Substitutions in a minibinder against a Rothia LppP/LprE family lipoprotein

The starting design was a 65-residue minibinder modelled against an LppP/LprE family lipoprotein from Rothia, possibly a single domain of it. All structures and effects described here were predicted by computer, and none was confirmed by experiment.

Target: MPENIPTKNPELNTYDPCAEFSWITMDLKNGTGSSPAHLLFFSHGEFIGVAEQKPFGKFVPHRLSPTSVEVRYVYPKADECNACATGQAISVYTFDPQTRQVSRTGELPPVN

Starting binder: ESRLERVLRRLRRALRHLARNNPNVRRARAFAASPDVVEIVFDFRDGRRIPVRFPVENLAFLAED

Structure prediction before any mutation:
Amino acid sequence: MPENIPTKNPELNTYDPCAEFSWITMDLKNGTGSSPAHLLFFSHGEFIGVAEQKPFGKFVPHRLSPTSVEVRYVYPKADECNACATGQAISVYTFDPQTRQVSRTGELPPVN
Amino acid sequence: ESRLERVLRRLRRALRHLARNNPNVRRARAFAASPDVVEIVFDFRDGRRIPVRFPVENLAFLAED
Repeated sequence: MPENIPTKNPELNTYDPCAEFSWITMDLKNGTGSSPAHLLFFSHGEFIGVAEQKPFGKFVPHRLSPTSVEVRYVYPKADECNACATGQAISVYTFDPQTRQVSRTGELPPVN
Repeated sequence: ESRLERVLRRLRRALRHLARNNPNVRRARAFAASPDVVEIVFDFRDGRRIPVRFPVENLAFLAED
């Protein structure tokens, strides 16, 4: 049984039961280029929360440390179509092992 | 097809794709735990079974076209 089968997009799904902080991207309308998704956070295999209650479309997570991830959200600005989206909002999610909570700093896409 | 049934159908499709793209996930199943709550159970390759619950309203966008 292979222990480390690579994922297609390794930064989208980093679940690791040995990790203090990892995540799974739950892409909810797979098969479209702008699918909404949820980012699910885990610590030592235990689910500890979602990044945002509202699913945002395109986003790119990038691990910053064993307990933090930078998430770059891409969104259409006013007068842009989804394919031409240039809006970006950068958030950093940080896991606190003592409280076992995730906090966010930075910006989110505008809410419709 | 009801709105909840459409949400579940589309969610299950997304979860099959998630499991295909994440080898640490053996499968993920979804069901209505109540009329207002959807539960997703992740079965991980290491044997862990983790329930995750969402209010239906937080998944309601799945019923939209």

The binder's first helix lay across target Met26, Leu28 and Asn30, and the following loop reached target Asn13 and Tyr15. Its second and third strands covered a largely hydrophobic surface including target Ile24, Met26, Leu40, Phe42 and Phe47, while its second helix met target Leu28, Pro36 and Pro55. Each trial was compared with the template, meaning the best design up to that point.

1. N24H changed a binder loop asparagine that hydrogen-bonded to the backbone of target Tyr15. It was predicted to be harmless, with no real gain, and the template stayed. Histidine kept the bond and also rested against Tyr15, so either polar side chain seemed able to do the job.

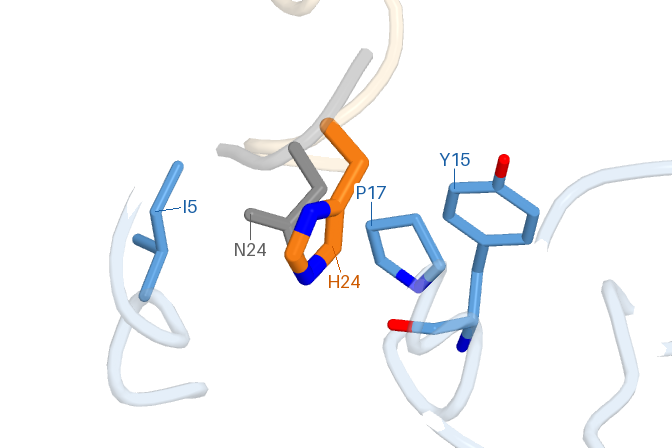
N24H near target Ile5, Tyr15 and Pro17, with the old side chain gray, the new one orange and target residues blue. These views use one predicted model apiece and draw its polar contacts as dashes; the text follows the consensus of the predictions, so the two can differ.

2. In the third strand, R48K replaced an arginine lying against target Pro17 and Gly45. The predicted effect was neutral, and arginine was retained. Lysine kept the positive charge and touched only Gly45, suggesting that the Pro17 contact mattered little.

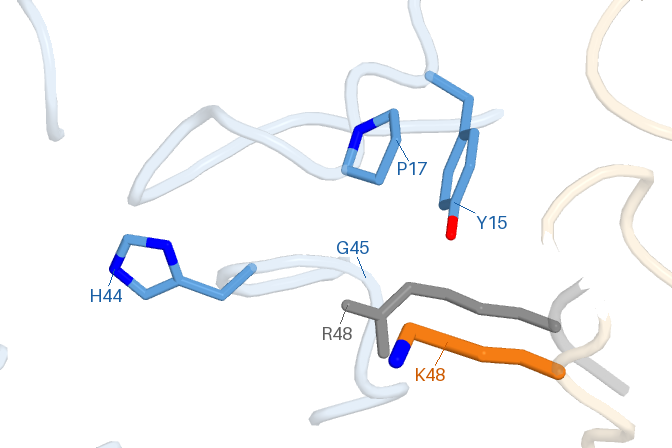
R48K beside target Tyr15, Pro17, His44 and Gly45.

3. F61W enlarged a second-helix aromatic that contacted target Leu28, Pro36 and Pro55. It was predicted to be tolerated without improving on the template, and was dropped. Tryptophan met the same three residues, and binder Asn24 gained a hydrogen bond to target Asn13. The extra ring apparently found room but little more to grip.

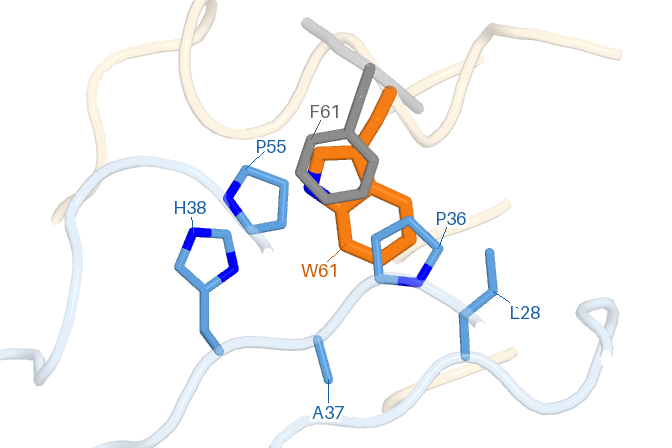
F61W among target Leu28, Pro36, His38 and Pro55.

4. Binder Ile50, in the third strand, sat against target Phe47 and was changed by I50T. This was computed to be favorable and became the template. Threonine still touched Phe47, and the backbone of binder Asn58 gained a hydrogen bond to target His38. Threonine is branched like isoleucine and suits a strand, but the local contacts did not explain the gain.

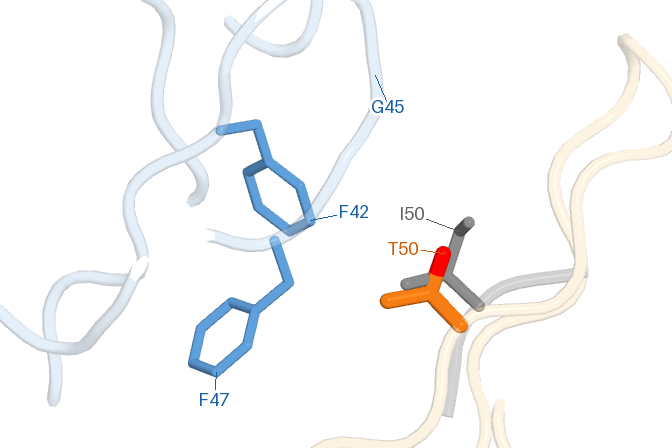
I50T with target Phe42, Gly45 and Phe47.

5. V52I added a carbon to another third-strand residue resting on target Phe47. The substitution was predicted to be neutral and was not kept. Isoleucine held the same contact, binder Pro23 picked up target Ile5, and the bond from binder Asn58 to target His38 disappeared. Either branched hydrophobe seemed to fit.

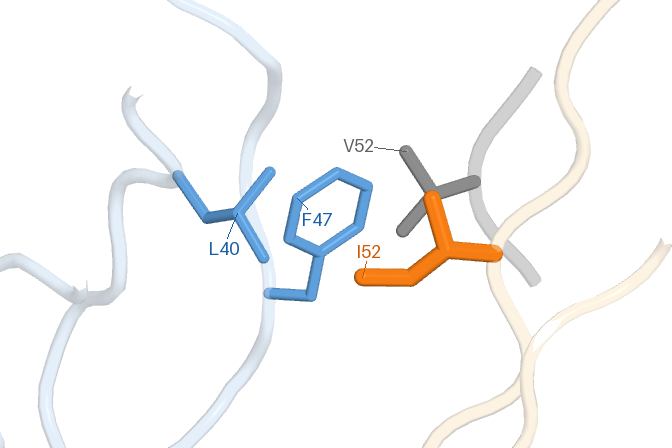
V52I next to target Leu40 and Phe47.

6. L15H and F44Y were made together. Binder Leu15, in the first helix, only grazed target Met26, whereas binder Phe44, in the second strand, nestled against target Tyr15, Ile24 and Phe42. The pair was predicted to be harmful and was discarded. The variant could not be placed reliably on the target, so its contacts were unknown. Both substitutions brought polar groups toward hydrophobic surface, a plausible cost, but neither could be blamed individually.

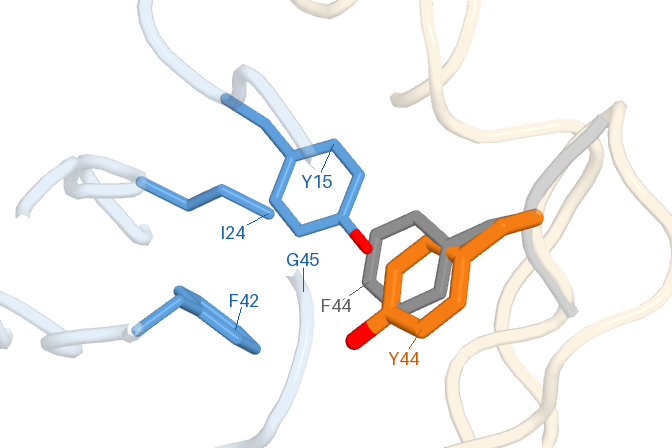
F44Y near target Tyr15, Ile24 and Phe42, with the variant laid onto the earlier design's pose.

7. A14N put an amide in place of a first-helix alanine touching target Leu28. The computed effect was negligible, leaving the template as it was. Asparagine still touched Leu28, binder Leu18 reached target Ile24, and binder Asn22 bonded to the backbone of target Leu12. The site evidently had space for more than a methyl group.

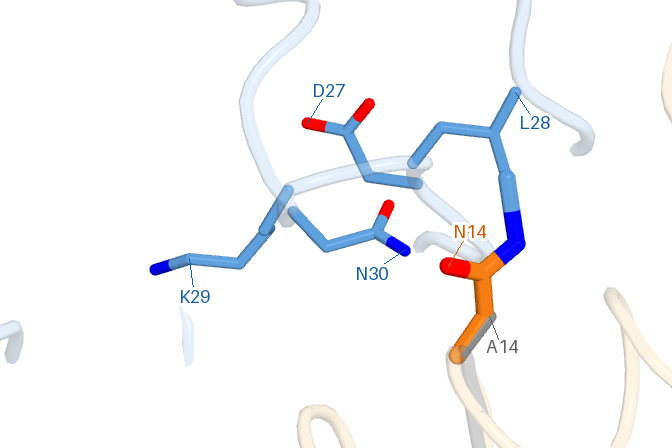
A14N with target Asp27, Leu28, Lys29 and Asn30, the old binder laid onto the new pose.

8. A14Q gave the same alanine, still against target Leu28, a longer amide. This was predicted to be advantageous and was carried forward. Glutamine kept the contact, while binder Leu18 met target Ile24, binder Leu59 met target Leu28, and binder Arg48 bonded to the backbone of target Gly45. With the additions so scattered, the gain may have come from a small reseating of the whole binder.

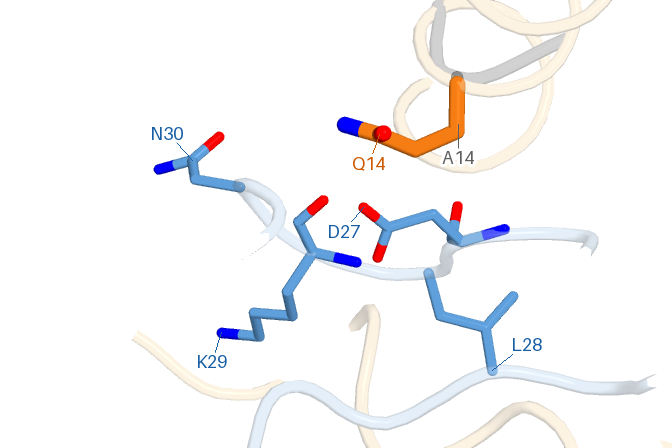
A14Q with target Asp27, Leu28, Lys29 and Asn30, the old binder laid onto the new pose.

9. P23F exchanged a loop proline that touched target Ile5 and Asn13. It was predicted to be harmless but no better, so proline stayed. Phenylalanine reached target Pro2 and Ile5, and its backbone bonded to target Asn13, while binder Asn21 and Asn22 made new bonds to the nearby target backbone. Binder Leu15 and Leu59 lost target Met26 and Leu28, respectively, which may have cancelled those gains.

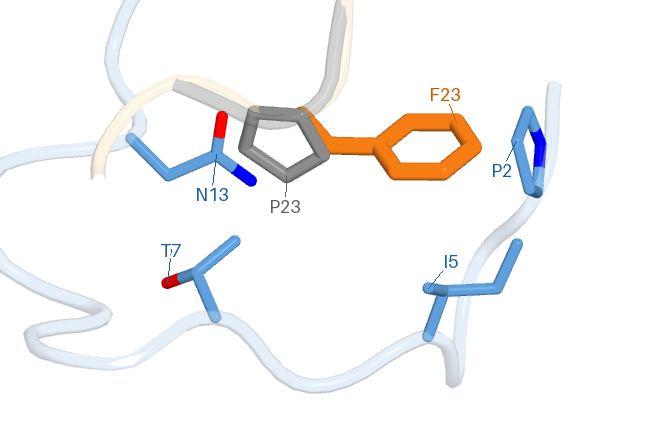
P23F near target Pro2, Ile5, Thr7 and Asn13.

10. F44W enlarged the binder ring seated against target Tyr15, Ile24 and Phe42. It was predicted to be severely damaging and was rejected. Tryptophan kept all three partners, but binder Leu15, Asn58 and Leu59 lost their contacts with target Met26, Gln53 and Leu28, respectively. The site probably fitted phenylalanine closely, so that a bigger ring shifted the rest of the binder.

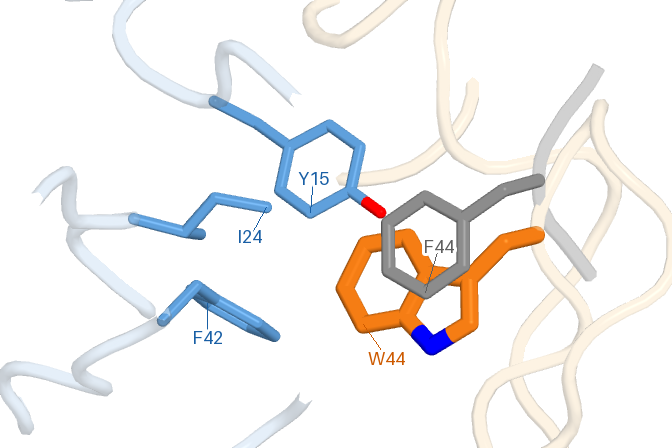
F44W against target Tyr15, Ile24 and Phe42.

11. N21K, N22L and F61R came together. Binder Asn21, ending the first helix, touched target Leu12; binder Asn22 skimmed target Leu12 through Tyr15 and Ile24; and binder Phe61 lay on target Lys29 and Pro36. The predicted effect was strongly negative, and the set was dropped. Lys21 found no stable partner, Leu22 leaned on target Asn13 and Ile24, and Arg61 kept only Pro36. Binder Pro23 and Leu59 also lost contacts. Removing two amides beside a polar target loop may have hurt, though the trial could not separate the causes.

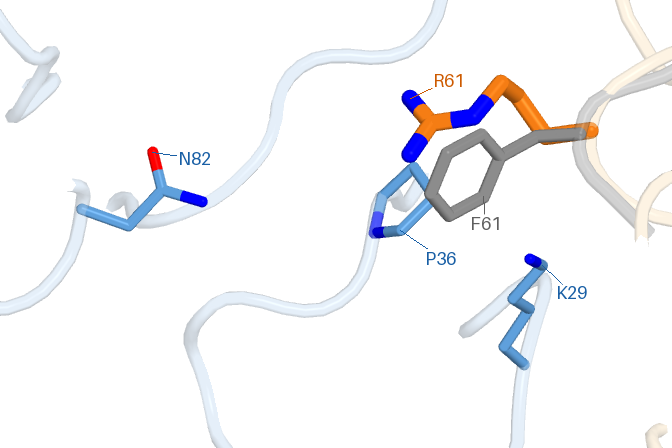
F61R with target Lys29, Pro36 and Asn82.

12. N22E was paired with I40V, changing that same lightly engaged loop asparagine and a second-strand isoleucine on target Met26. Together they were predicted to be beneficial, and both entered the template. Glu22 only brushed target Asn13, Tyr15 and Ile24, Val40 had no consistent contact, and binder Asn58 lost its bond to target Gln53. These contacts did not account for the improvement or show which substitution supplied it.

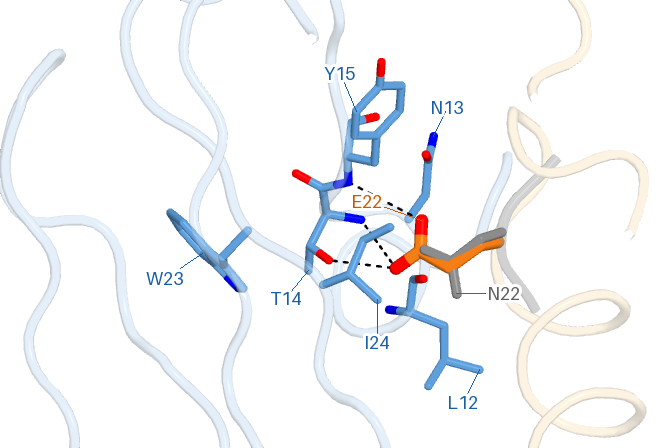
N22E beside target Leu12, Asn13, Thr14, Tyr15 and Ile24.

13. F61R was now tried alone, replacing the binder ring on target Lys29 and Pro36. It was computed to be favorable and was adopted. Arginine kept Pro36 but sat close to the like charge of Lys29, so the contacts offered no clear reason. A flexible polar side chain may suit this loop-lined site. The result also suggested that the loss in trial 11 involved the other substitutions, although the template had changed since.

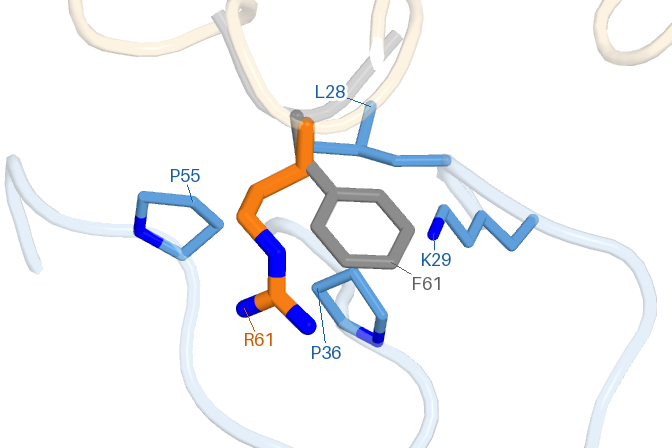
F61R among target Leu28, Lys29, Pro36 and Pro55.

14. F54Y added a hydroxyl to the third-strand ring contacting target Met26, His38 and Leu40. The substitution was predicted to be highly deleterious, and phenylalanine remained. Tyrosine lost Leu40, binder Leu11 left target Met26, and binder Gln14 lost target Lys29 and Asn30. The hydroxyl was probably hard to accommodate in this mostly hydrophobic site and may have displaced the first helix.

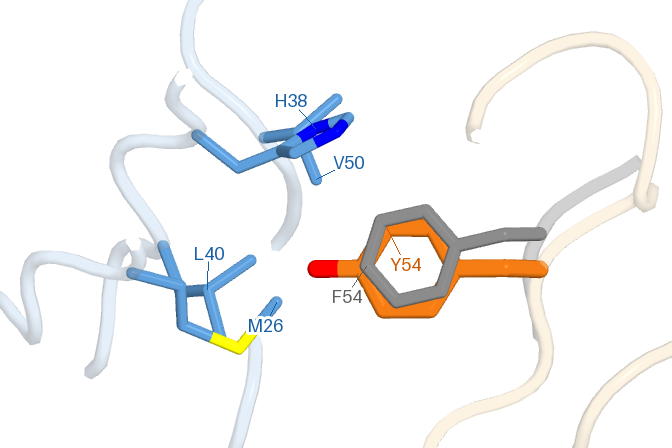
F54Y against target Met26, His38, Leu40 and Val50.

15. Q14N, P23K and V52I were combined. Binder Gln14 lay along target Asp27, Leu28 and Lys29 and bonded to target Asn30, binder Pro23 touched target Asn13, and binder Val52 touched target Phe47. The predicted effect was positive, and all three were kept. Asn14 bonded to the backbone of Asp27 and Lys29, Lys23 bonded through its own backbone to Asn13, and Ile52 stayed on Phe47. Binder Arg13 and Asn21 gained bonds to the backbone of target Lys29 and Asn9, respectively, and binder Glu22 settled against target Tyr15. The richer hydrogen bonding was a likely reason, but no single substitution could be credited.

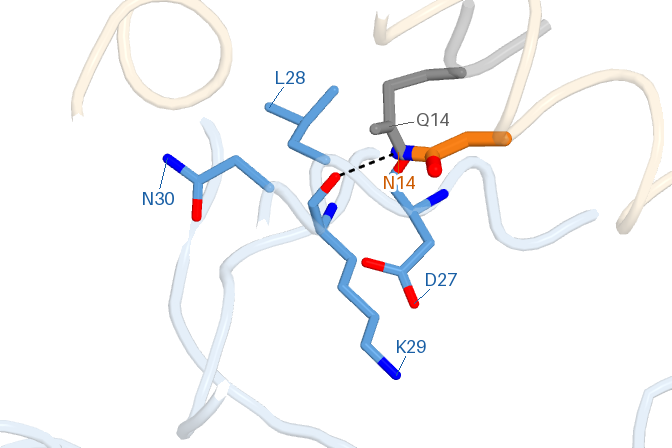
Q14N beside target Asp27, Leu28, Lys29 and Asn30.

16. V40I, R48H and I52V all fell in the binder's strands. Val40 by now touched target Met26, Arg48 bonded to the backbone of target His44 and Gly45, and Ile52 rested on target Phe47. The combination was predicted to be very harmful and was set aside. Ile40 and Val52 kept their partners, but His48 merely touched Gly45. Binder Asp46 and Phe54 gained contacts, while binder Leu11, Arg13 and Asn21 lost some. Histidine's shorter reach was a reasonable suspect, though it was never tested alone.

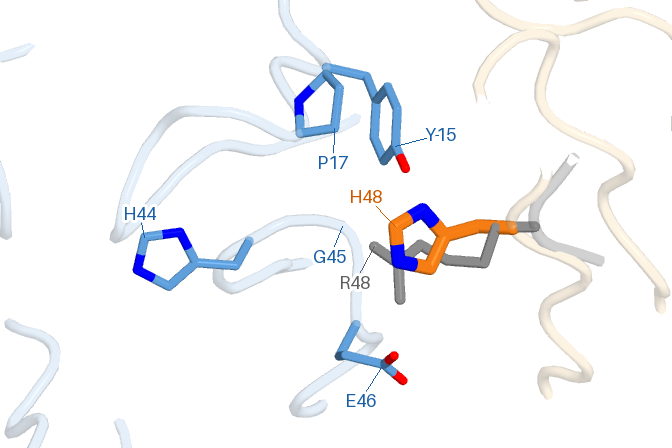
R48H near target Tyr15, Pro17, His44 and Gly45.

17. D46N, F54Y and R61E were introduced together. Binder Asp46, in a loop, grazed target Pro17, and binder Phe54 sat on target Met26, His38 and Leu40. Binder Arg61 touched target Pro36 and by now hydrogen-bonded to target Asn30 and Ser34. The set was computed to be unfavorable, so the template stood. Asn46 stayed marginal, Tyr54 again lost Leu40, and Glu61 kept only Pro36. Binder Arg13 and Asn14 also lost their bonds to target Lys29. Given trial 14, tyrosine probably contributed, while the other two effects remained uncertain.

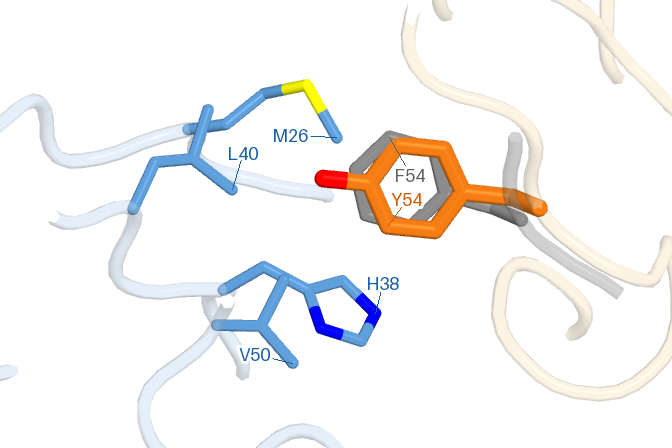
F54Y with target Met26, His38, Leu40 and Val50.

The best design overall came from trial 15 and carried A14N, N22E, P23K, I40V, I50T, V52I and F61R relative to the start. It was predicted to bind far better than the starting design, with a confidently modelled interface.

Final binder: ESRLERVLRRLRRNLRHLARNEKNVRRARAFAASPDVVEVVFDFRDGRRTPIRFPVENLARLAED

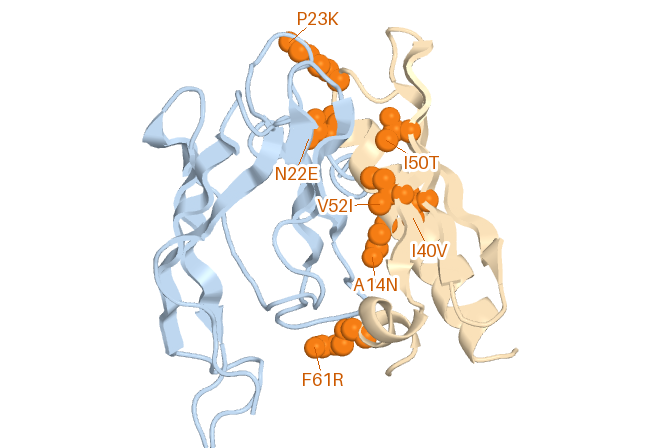
The final complex, with the target pale blue, the binder pale orange and side chains that differ from the start as orange spheres.

For this target, the predictions favored a hydrophobic center anchored by two binder phenylalanines: Phe44 against target Tyr15, Ile24 and Phe42, and Phe54 against target Met26, His38 and Leu40. Binder leucines at 11, 15, 18, 59 and 62 covered target Ile24, Met26 and Leu28, although their individual contributions were not isolated. Over target Phe47, threonine was preferred to isoleucine at binder position 50, and either valine or isoleucine served at 52.

Around that center, the predictions favored polar side chains, many of them reaching the target's backbone: an amide at binder position 14, a long basic residue at 48 and arginine at 61. Asn21, Glu22 and Lys23 of the binder engaged the target loop from Asn9 to Tyr15, but their support came only from combined trials. The clearest things to avoid were tryptophan at binder position 44 and tyrosine at 54, where keeping plain phenylalanine was the better predicted choice.